Mutations in a minibinder against a Bacteroidota RiboL-PSP-HEPN domain-containing protein

Target sequence: MVYTEDNELFQTFKYEKDGTTYLLPEPDPIVIYFDTARNNYRQIKDLREEIFKTLKMFDQNLGATMGNFYWYFSIVSSYTIFLFLSIEAFINKSIPKDYEYRRPVQDKKIEVYNKFQVQRNIDFIEKLKVILPEITGKNFVAEHTHKFEQIKKLKLFRDEVVHTKSFEGDNVPNFYENLYVMSLDFEFEKTLLYVRDFINYYQPNLIEECQCGRD

Starting binder, 72 residues: SERLERFRASLDSPAKRAQLEEDYPEMLAFSEGTARNLAAYLPDPDEAEEFQENFVDAMEHAFLSFAAAILG

Computed backbone of the complex, before any changes:
């Protein structure tokens, strides 16, 4: 345990390399993943403007046009993956070690899932609607329905990024066009703020707000 | 890929083909590196593999589309 300059206590672990012992702060993956997505959002704003400037010009340079697109799509993919990871990491941390999820199924049977089985086998939406309220006694989905709807849009977009159908052949559908349009039209700032609100609803002040108001 | 070969054959000058040959390997290296790095954070190994294939294919599709508009 070490104290910060604000006299806050934080956990540490030892890292040994070449006979030297270092004290490292214990990383919080929820905060790390969220902050990665927040940084990606700031880059998305700038790159999006550069792409639209490039698209307006006649006689475009291939290298410059592709460079802006490569960075834009990679940063959007990173934003989407890491923002969703922050939610998953938060849900997984929220599940107690000895938790049992009892799920009624057909024929009067009850399926029982331990924490590991919940993490691997229970659907994302069910975790938000059922498991978190059962564990915490609080229900973000019920109290903040419009923010939950935006988090569902993030899940859909993340699935498009990860599970984009690829097809060889001359008659390939234009699903890449849809993915690119989604990446240009996605509400990155609103989604970032609503994920922060979701996490902080269950664990107050876990995600620090930017003091400049630039989330 | 077959799309790359068809597009290369359609270009009407050696200078345009040379530009394609310079830019395509850079696109591929960037895309494969980026996909590998991001896939390391996907906990489901089937999703990690699928993402890598899809990301590289999407970037190639974008590359050929822009190349057709600019060089074609």
């Amino acid at each position: 345990m070490v104290y910060t300059e604000d006299n806050e206590l934080f956990q540490t672990f030892k890292y040994e390399k070449d006979g030297t012992t270092y004290l490292l702060p214990e990383p919080d993956p929820i905060v790390i993943y969220f902050d990665t997505a927040r940084n990606n959002y700031r880059q998305i704003k700038d790159l999006r403007e550069e792409i639209f400037k490039t698209l307006k010009m006649f006689d475009q340079n291939l290298g410059a046009t592709m460079g802006n697109f490569y960075w834009y799509f990679s940063i959007v993919s990173s934003y989407t993956i890491f923002l969703f990871l922050s939610i998953e990491a938060f849900i997984n941390k929220s599940i107690p070690k000895d938790y049992e999820y009892r799920r009624p199924v057909q024929d009067k049977k009850i399926e029982v899932y331990n924490k590991f089985q919940v993490q691997r086998n229970i659907d994302f939406i069910e975790k938000l609607k059922v498991i978190l309220p059962e564990i915490t006694g609080k229900n973000f989905v019920a109290e903040h329905t419009h923010k939950f709807e935006q988090i569902k849009k993030l899940k859909l977009f993340r699935d498009e990024v990860v599970h984009t159908k690829s097809f060889e052949g001359d008659n390939v559908p234009n699903f890449y066009e849809n993915l690119y349009v989604m990446s240009l039209d996605f509400e990155f700032e609103k989604t970032l703020l609503y994920v922060r609100d979701f996490i902080n609803y269950y664990q107050p002040n876990l995600i620090e707000e930017c003091q400049c108001g630039r989330d | 890929s077959e799309r790359l070969e068809r597009f290369r054959a359609s270009l009407d000058s050696p200078a345009k083909r040379a530009q394609l040959e310079e830019d395509y390997p850079e696109m591929l290296a960037f895309s494969e590196g980026t996909a590998r790095n991001l896939a390391a954070y996907l906990p489901d190994p089937d999703e990690a593999e699928e993402f890598q294939e899809n990301f590289v294919d999407a970037m190639e599709h974008a590359f050929l589309s822009f190349a057709a508009a600019i060089l074609g």

The site is mostly helical. On the target, it runs from L62, M66, F69, Y70 and F73, past S74, I81 and F82, to the stretch from R158 to T164, with Y176 and Y180 alongside. The binder meets it with its second and third helices and the loop between them. All structures here are modeled, and every effect on binding is a prediction drawn from them, not a measurement. Each step mutates the parent, meaning the best design so far.

Step 1 introduces F66Y and I70S, and the predicted effect on binding is a reduction. In the binder's third helix, Y66 gains a hydrogen bond to target T65 and touches L62 but gives up F69, while S70 loses isoleucine's contacts with target L62 and T65. Added polarity may suit this largely nonpolar patch poorly. The parent is kept.

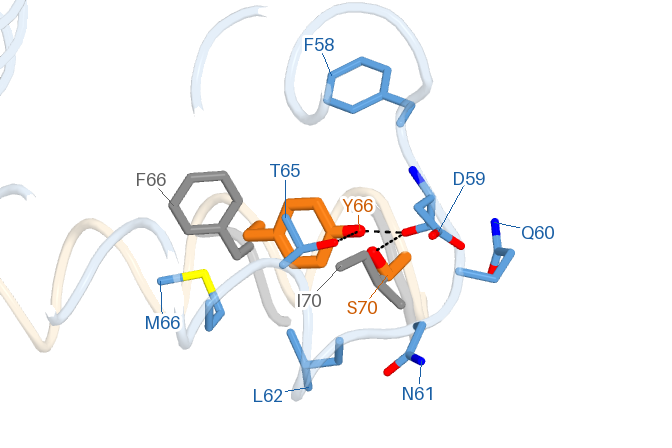
F66Y and I70S near target L62, T65 and M66, with old side chains gray, new ones orange and target residues blue. Dashes in these pictures mark polar contacts in a single prediction; the text goes by what most predictions agree on, which may be fewer bonds.

For the F63W variant in step 2, binding probably deteriorates sharply. Binder F63, in the third helix, rests against target M66, whereas the tryptophan variant cannot be placed reliably. The larger ring may not fit, and it is discarded.

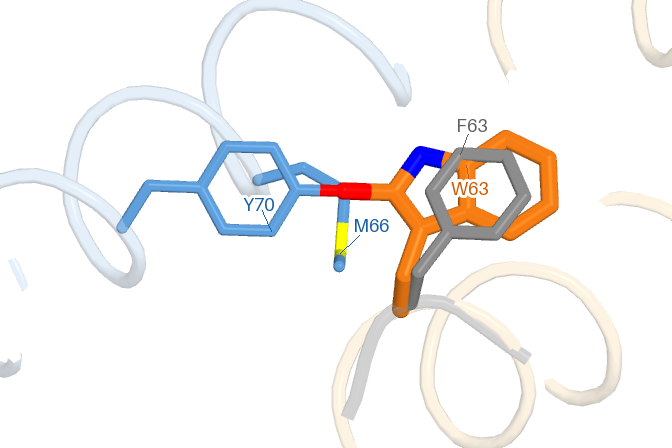
F63W beside target M66 and Y70.

Step 3 combines R6I, F51E and F55L. The variant's predicted hold is far looser than the parent's, and its placement is uncertain. Binder R6 has no lasting target contact, but F51 lies against target I81, V161 and V162, and F55 against F73 and S74. A charge among nonpolar side chains is a plausible cause, although the mutations are not separated. None is kept.

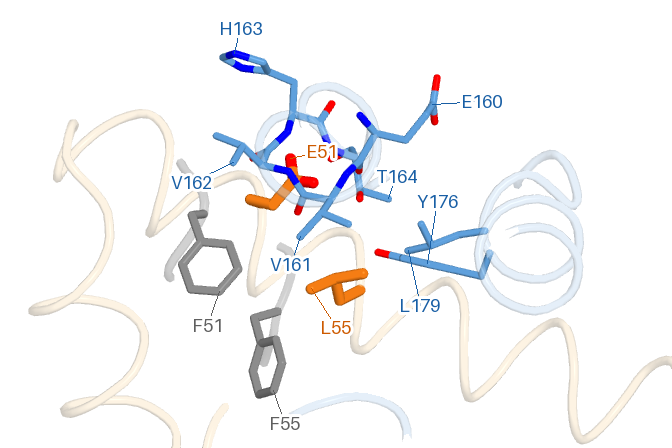
F51E and F55L, laid onto the parent's pose, near target V161, V162 and Y176.

In step 4, the computed effect of I70A is about neutral, and the parent stays. Binder A70 still touches target L62 but no longer T65. A large side chain therefore seems optional here, which casts suspicion on F66Y in step 1, though serine may behave differently from alanine.

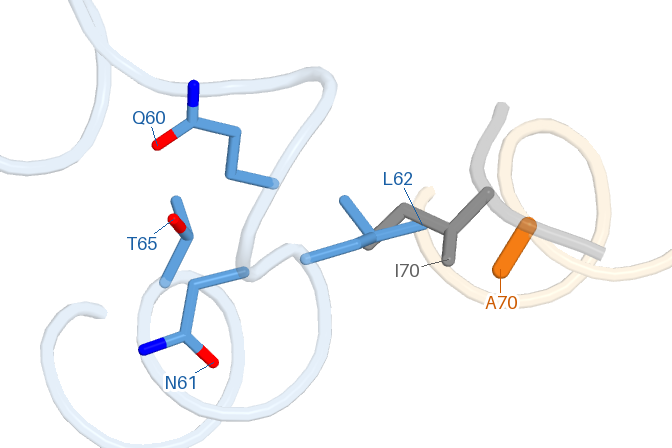
I70A beside target L62 and T65.

With H61G in step 5, binding probably weakens, so histidine stays. Binder H61 leans on target Y176 and hydrogen-bonds to Y180, while glycine hardly reaches either. New contacts elsewhere, including binder T34 with target S74, apparently do not compensate. Glycine may also destabilize the third helix.

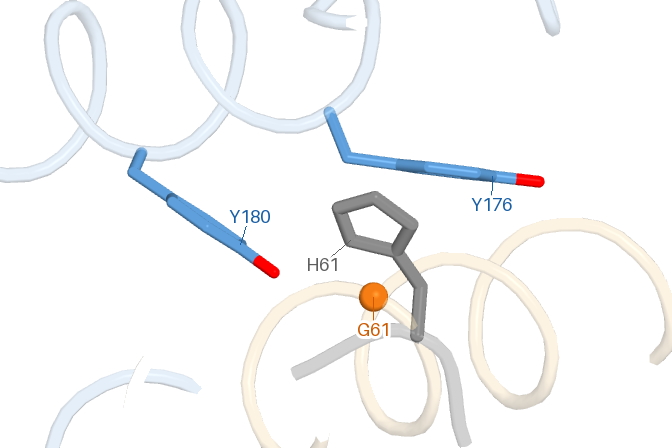
H61G beside target Y176 and Y180.

Step 6 pairs F55W with F66N, and the modeled hold is looser than the parent's. Binder W55 retains target F73 and S74 and adds a hydrogen bond to S77. Binder N66 keeps M66 but loses T65 and F69. The lost nonpolar contact may outweigh the new bond, and the pair is dropped.

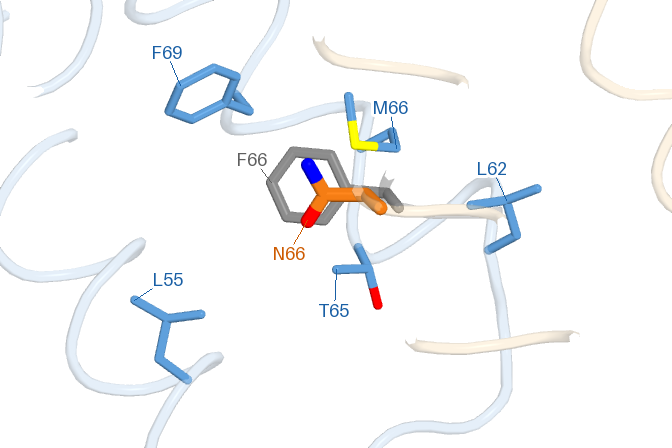
F66N among target T65, M66 and F69.

In step 7, the predicted effect of E47F is a large reduction. Binder E47, early in the third helix, forms a salt bridge with target R158, hydrogen-bonds to H163 and touches V162. Phenylalanine can supply neither polar interaction, which may explain why no dependable binding mode emerges. Glutamate is retained.

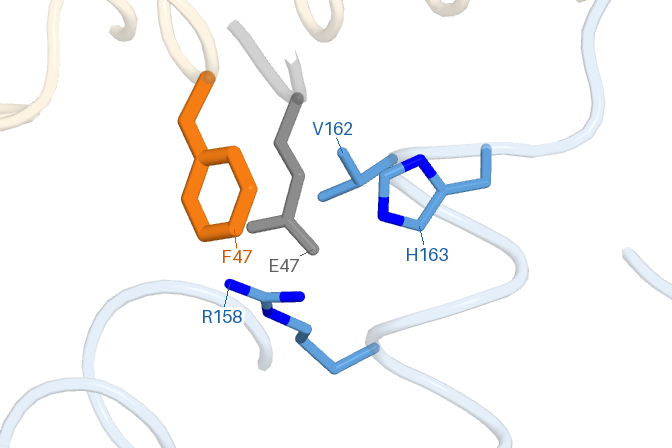
E47F beside target R158, V162 and H163.

For the L20V and D23E variant in step 8, binding probably improves. In the binder's second helix, position 20 has no persistent target contact before or after, while the longer E23 settles against target L62 and G63, which aspartate only grazed. Binder M59 also gains target F69. Extra reach may help, but neither mutation is isolated. This variant becomes the parent.

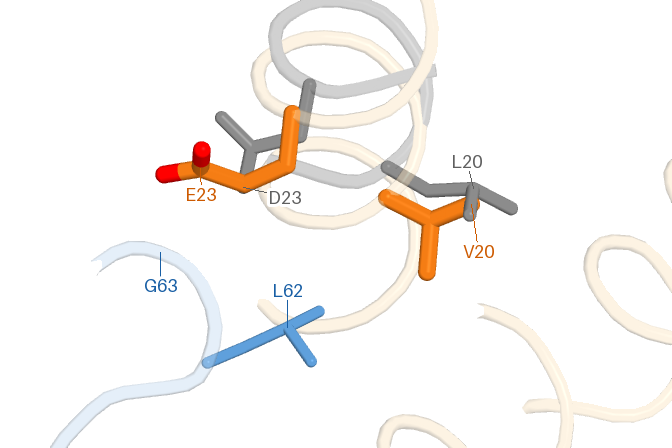
L20V and D23E near target L62 and G63.

Step 9 makes F63V, whose predicted hold is much looser than the parent's. Binder F63 now covers target L62 and M66, and the valine variant has no convincing placement. Valine may be too short, and its branching is unfavorable in helices. Taken with tryptophan, this suggests a narrow size preference. F63 stays.

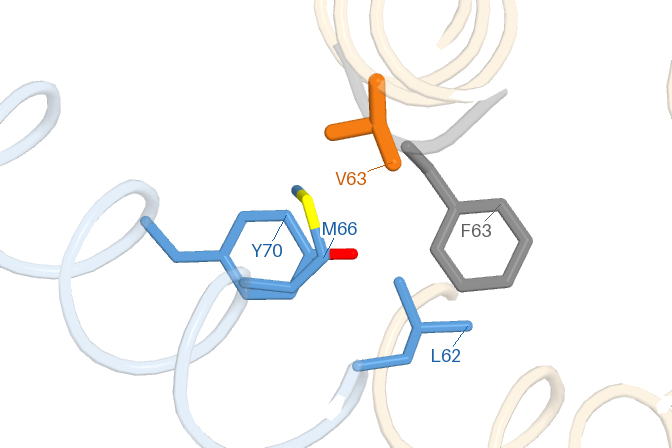
F63V, laid onto the parent's pose, near target L62, M66 and Y70.

In step 10, the computed effect of E47R with D57E is a large reduction, and the complex is poorly defined. Arginine replaces the binder's acidic partner for target R158 with a like charge. D57E lengthens a side chain that hydrogen-bonds to target Y176. Losing E47 would fit step 7, although D57E may contribute. Both are discarded.

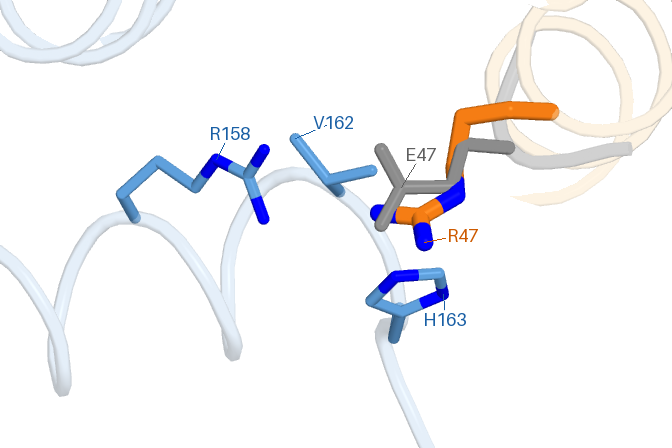
E47R beside target R158, V162 and H163.

With T34L in step 11, binding probably deteriorates greatly, and the parent is unchanged. This second-helix position touches target S74 as either residue. Binder N54 loses its hydrogen bond to the target T164 backbone, while binder H61 gains packing against Y180. These small shifts do not explain so large an effect.

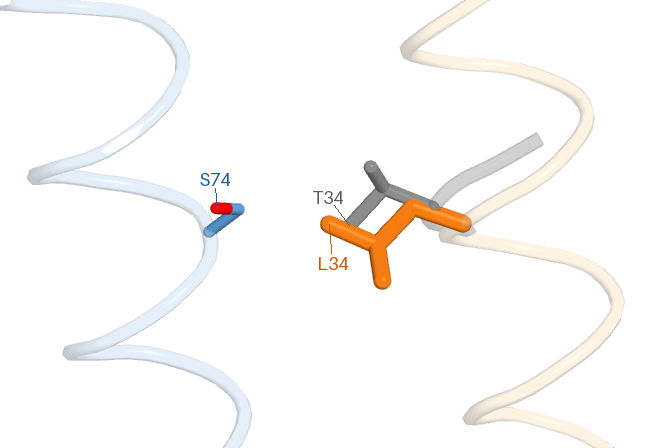
T34L beside target S74.

Step 12 combines N54H and A69V, and the expected hold is neither clearly firmer nor looser. Binder N54 hydrogen-bonds to the backbone of target V162 and T164. Histidine bonds to the E160 backbone instead and lies against H163, F175 and Y176, while binder V69 loses alanine's contact with target F58. The exchanges may roughly balance, and neither is adopted.

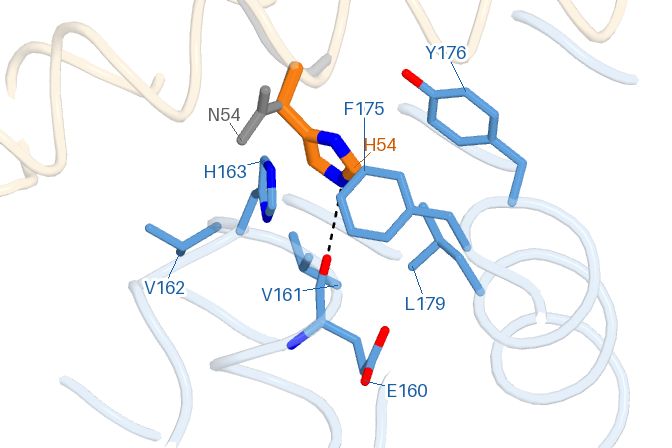
N54H among target E160, H163, F175 and Y176.

In step 13, the predicted effect of Q19N, E50K and F63Y together is a reduction. Binder N19 loses a marginal contact, and Y63 preserves the packing against target L62 and M66. Binder K50 forfeits glutamate's hydrogen bond to target H163 and salt bridge with K165. The charge reversal is a plausible cause, but the tyrosine hydroxyl could also carry a cost. The parent stands.

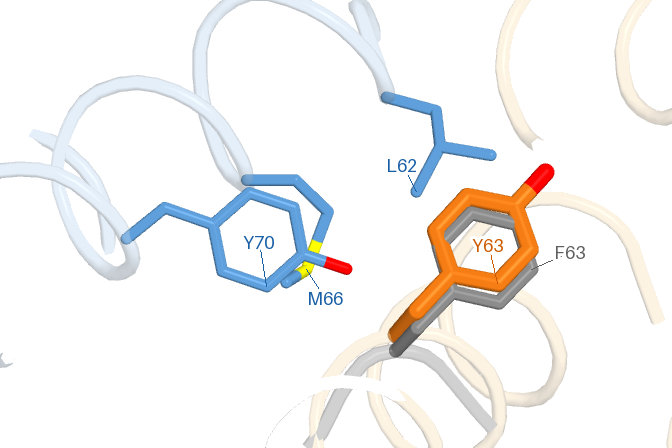
F63Y beside target L62, M66 and Y70.

For E23G in step 14, binding probably persists about unchanged, and E23 is kept. Glycine gives up target L62 and G63 and only brushes Y70. Elsewhere, binder D57 gains a salt bridge with target K165, while binder N54 and A62 lose contacts. Either the shifts offset one another, or E23's packing matters less than step 8 suggested.

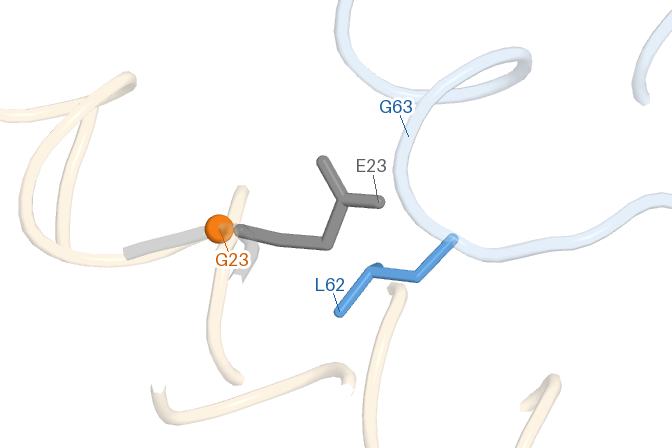
E23G beside target L62 and G63.

Step 15 makes L42F, and the predicted hold is firmer than the parent's. From the binder's loop, leucine only skims target I81, R158 and V162, whereas phenylalanine sits against I81 and V162, apparently filling nonpolar space. Binder F51 and N54 gain hydrogen bonds to the backbone of target V162 and V161, respectively. Binder E47 loses its bond to target H163 but keeps its salt bridge. The variant becomes the parent.

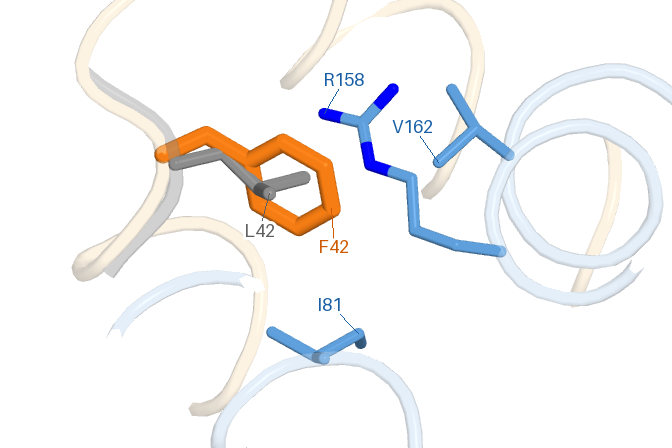
L42F beside target I81, R158 and V162.

In step 16, the computed effect of A58T, A62H and F66R is a large reduction, with no reliable placement. Binder A58 lies against target F73 and Y176, A62 lies against F69, and both hydrogen-bond through their backbones to Y180. Larger residues may crowd this close approach, while arginine brings charge to F66's place among target L55, F58, M66 and F69. The causes cannot be separated, and all are dropped.

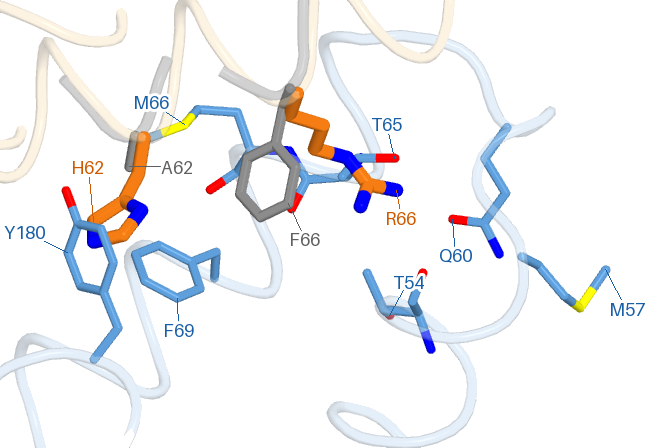
A62H and F66R, laid onto the parent's pose, near target M66, F69 and Y180.

With Q19E, P25R and Y41A in step 17, binding probably improves. Binder position 19 remains marginal and position 25 makes no lasting target contact. Binder A41 keeps target F82 but loses Y33, and binder H61 loses its hydrogen bond to target Y180. The contacts do not explain the gain, although replacing proline could steady the second helix. All three are carried forward.

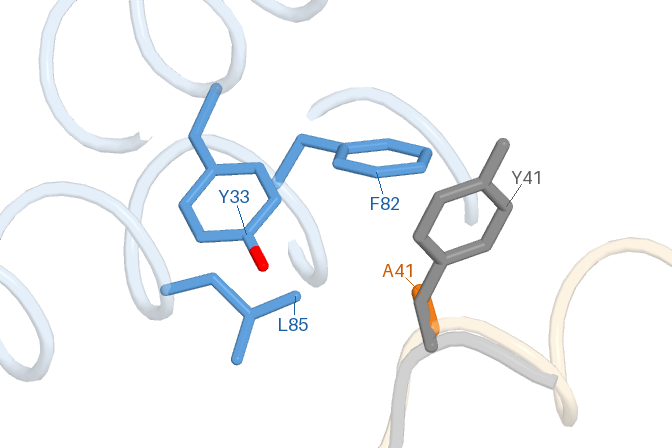
Y41A near target Y33, F82 and L85.

Step 18 combines E23T, L38F and L71Q, and the modeled hold is looser than the parent's. Binder T23 keeps target L62 and trades G63 for M66, and position 71 still only grazes L62. Binder F38 adds target S74 to S78 and I81, but binder F51 loses its backbone hydrogen bond to target V162. The larger ring may shift the neighboring helix, though it is not tested alone. The parent is retained.

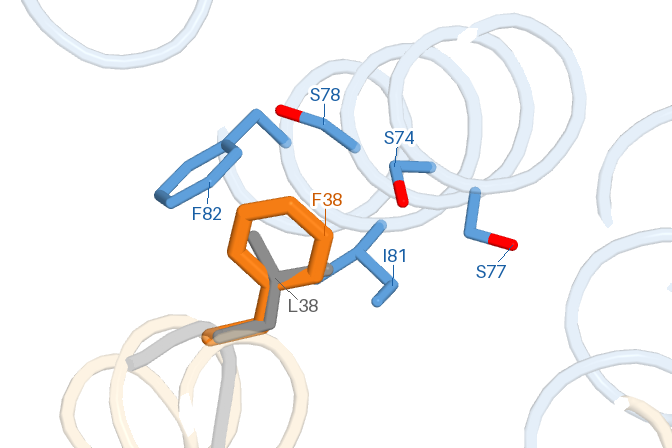
L38F among target S74, S78 and I81.

The best design overall is that of step 17, carrying Q19E, L20V, D23E, P25R, Y41A and L42F. It is predicted to bind far better than the starting design, with a confidently modeled interface.

Final binder: SERLERFRASLDSPAKRAEVEEEYREMLAFSEGTARNLAAAFPDPDEAEEFQENFVDAMEHAFLSFAAAILG

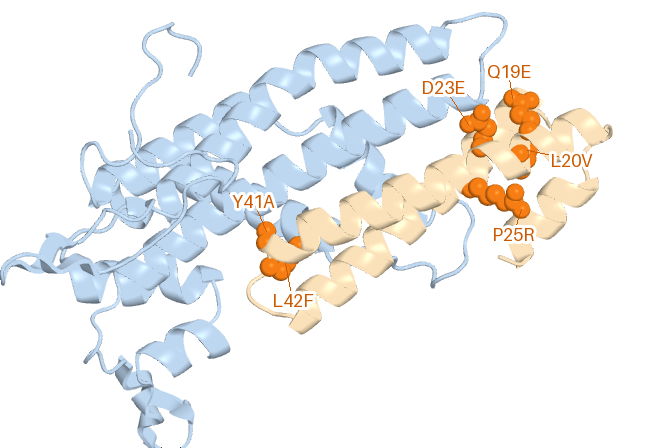
The final complex, with the target pale blue, the binder pale orange and side chains that differ from the start as orange spheres.

Against this target, the predictions favor a nonpolar face along the binder's third helix. Binder F63 and F66 cover the patch around target L62, M66 and F69, F55 and M59 meet target F73, and F51 joins the loop's F42 against target I81 and V162. Phenylalanine is preferred to leucine at binder position 42, and to tryptophan or valine at 63. Small residues appear to suit 58 and 62, although the evidence there, as at 51, 55 and 66, comes from combined mutations.

Around that face, the predictions favor an acid at binder position 47 opposite target R158, histidine over glycine at 61 beside target Y176, and threonine over leucine at 34. Hydrogen bonding from binder position 54 to the target backbone also appears useful, and positions 23 and 70 tolerate small residues. Changes to avoid, on this modeled evidence, are polar or charged replacements for the interface phenylalanines, positive charges at 47 or 50, and added bulk where the binder already lies close to the target.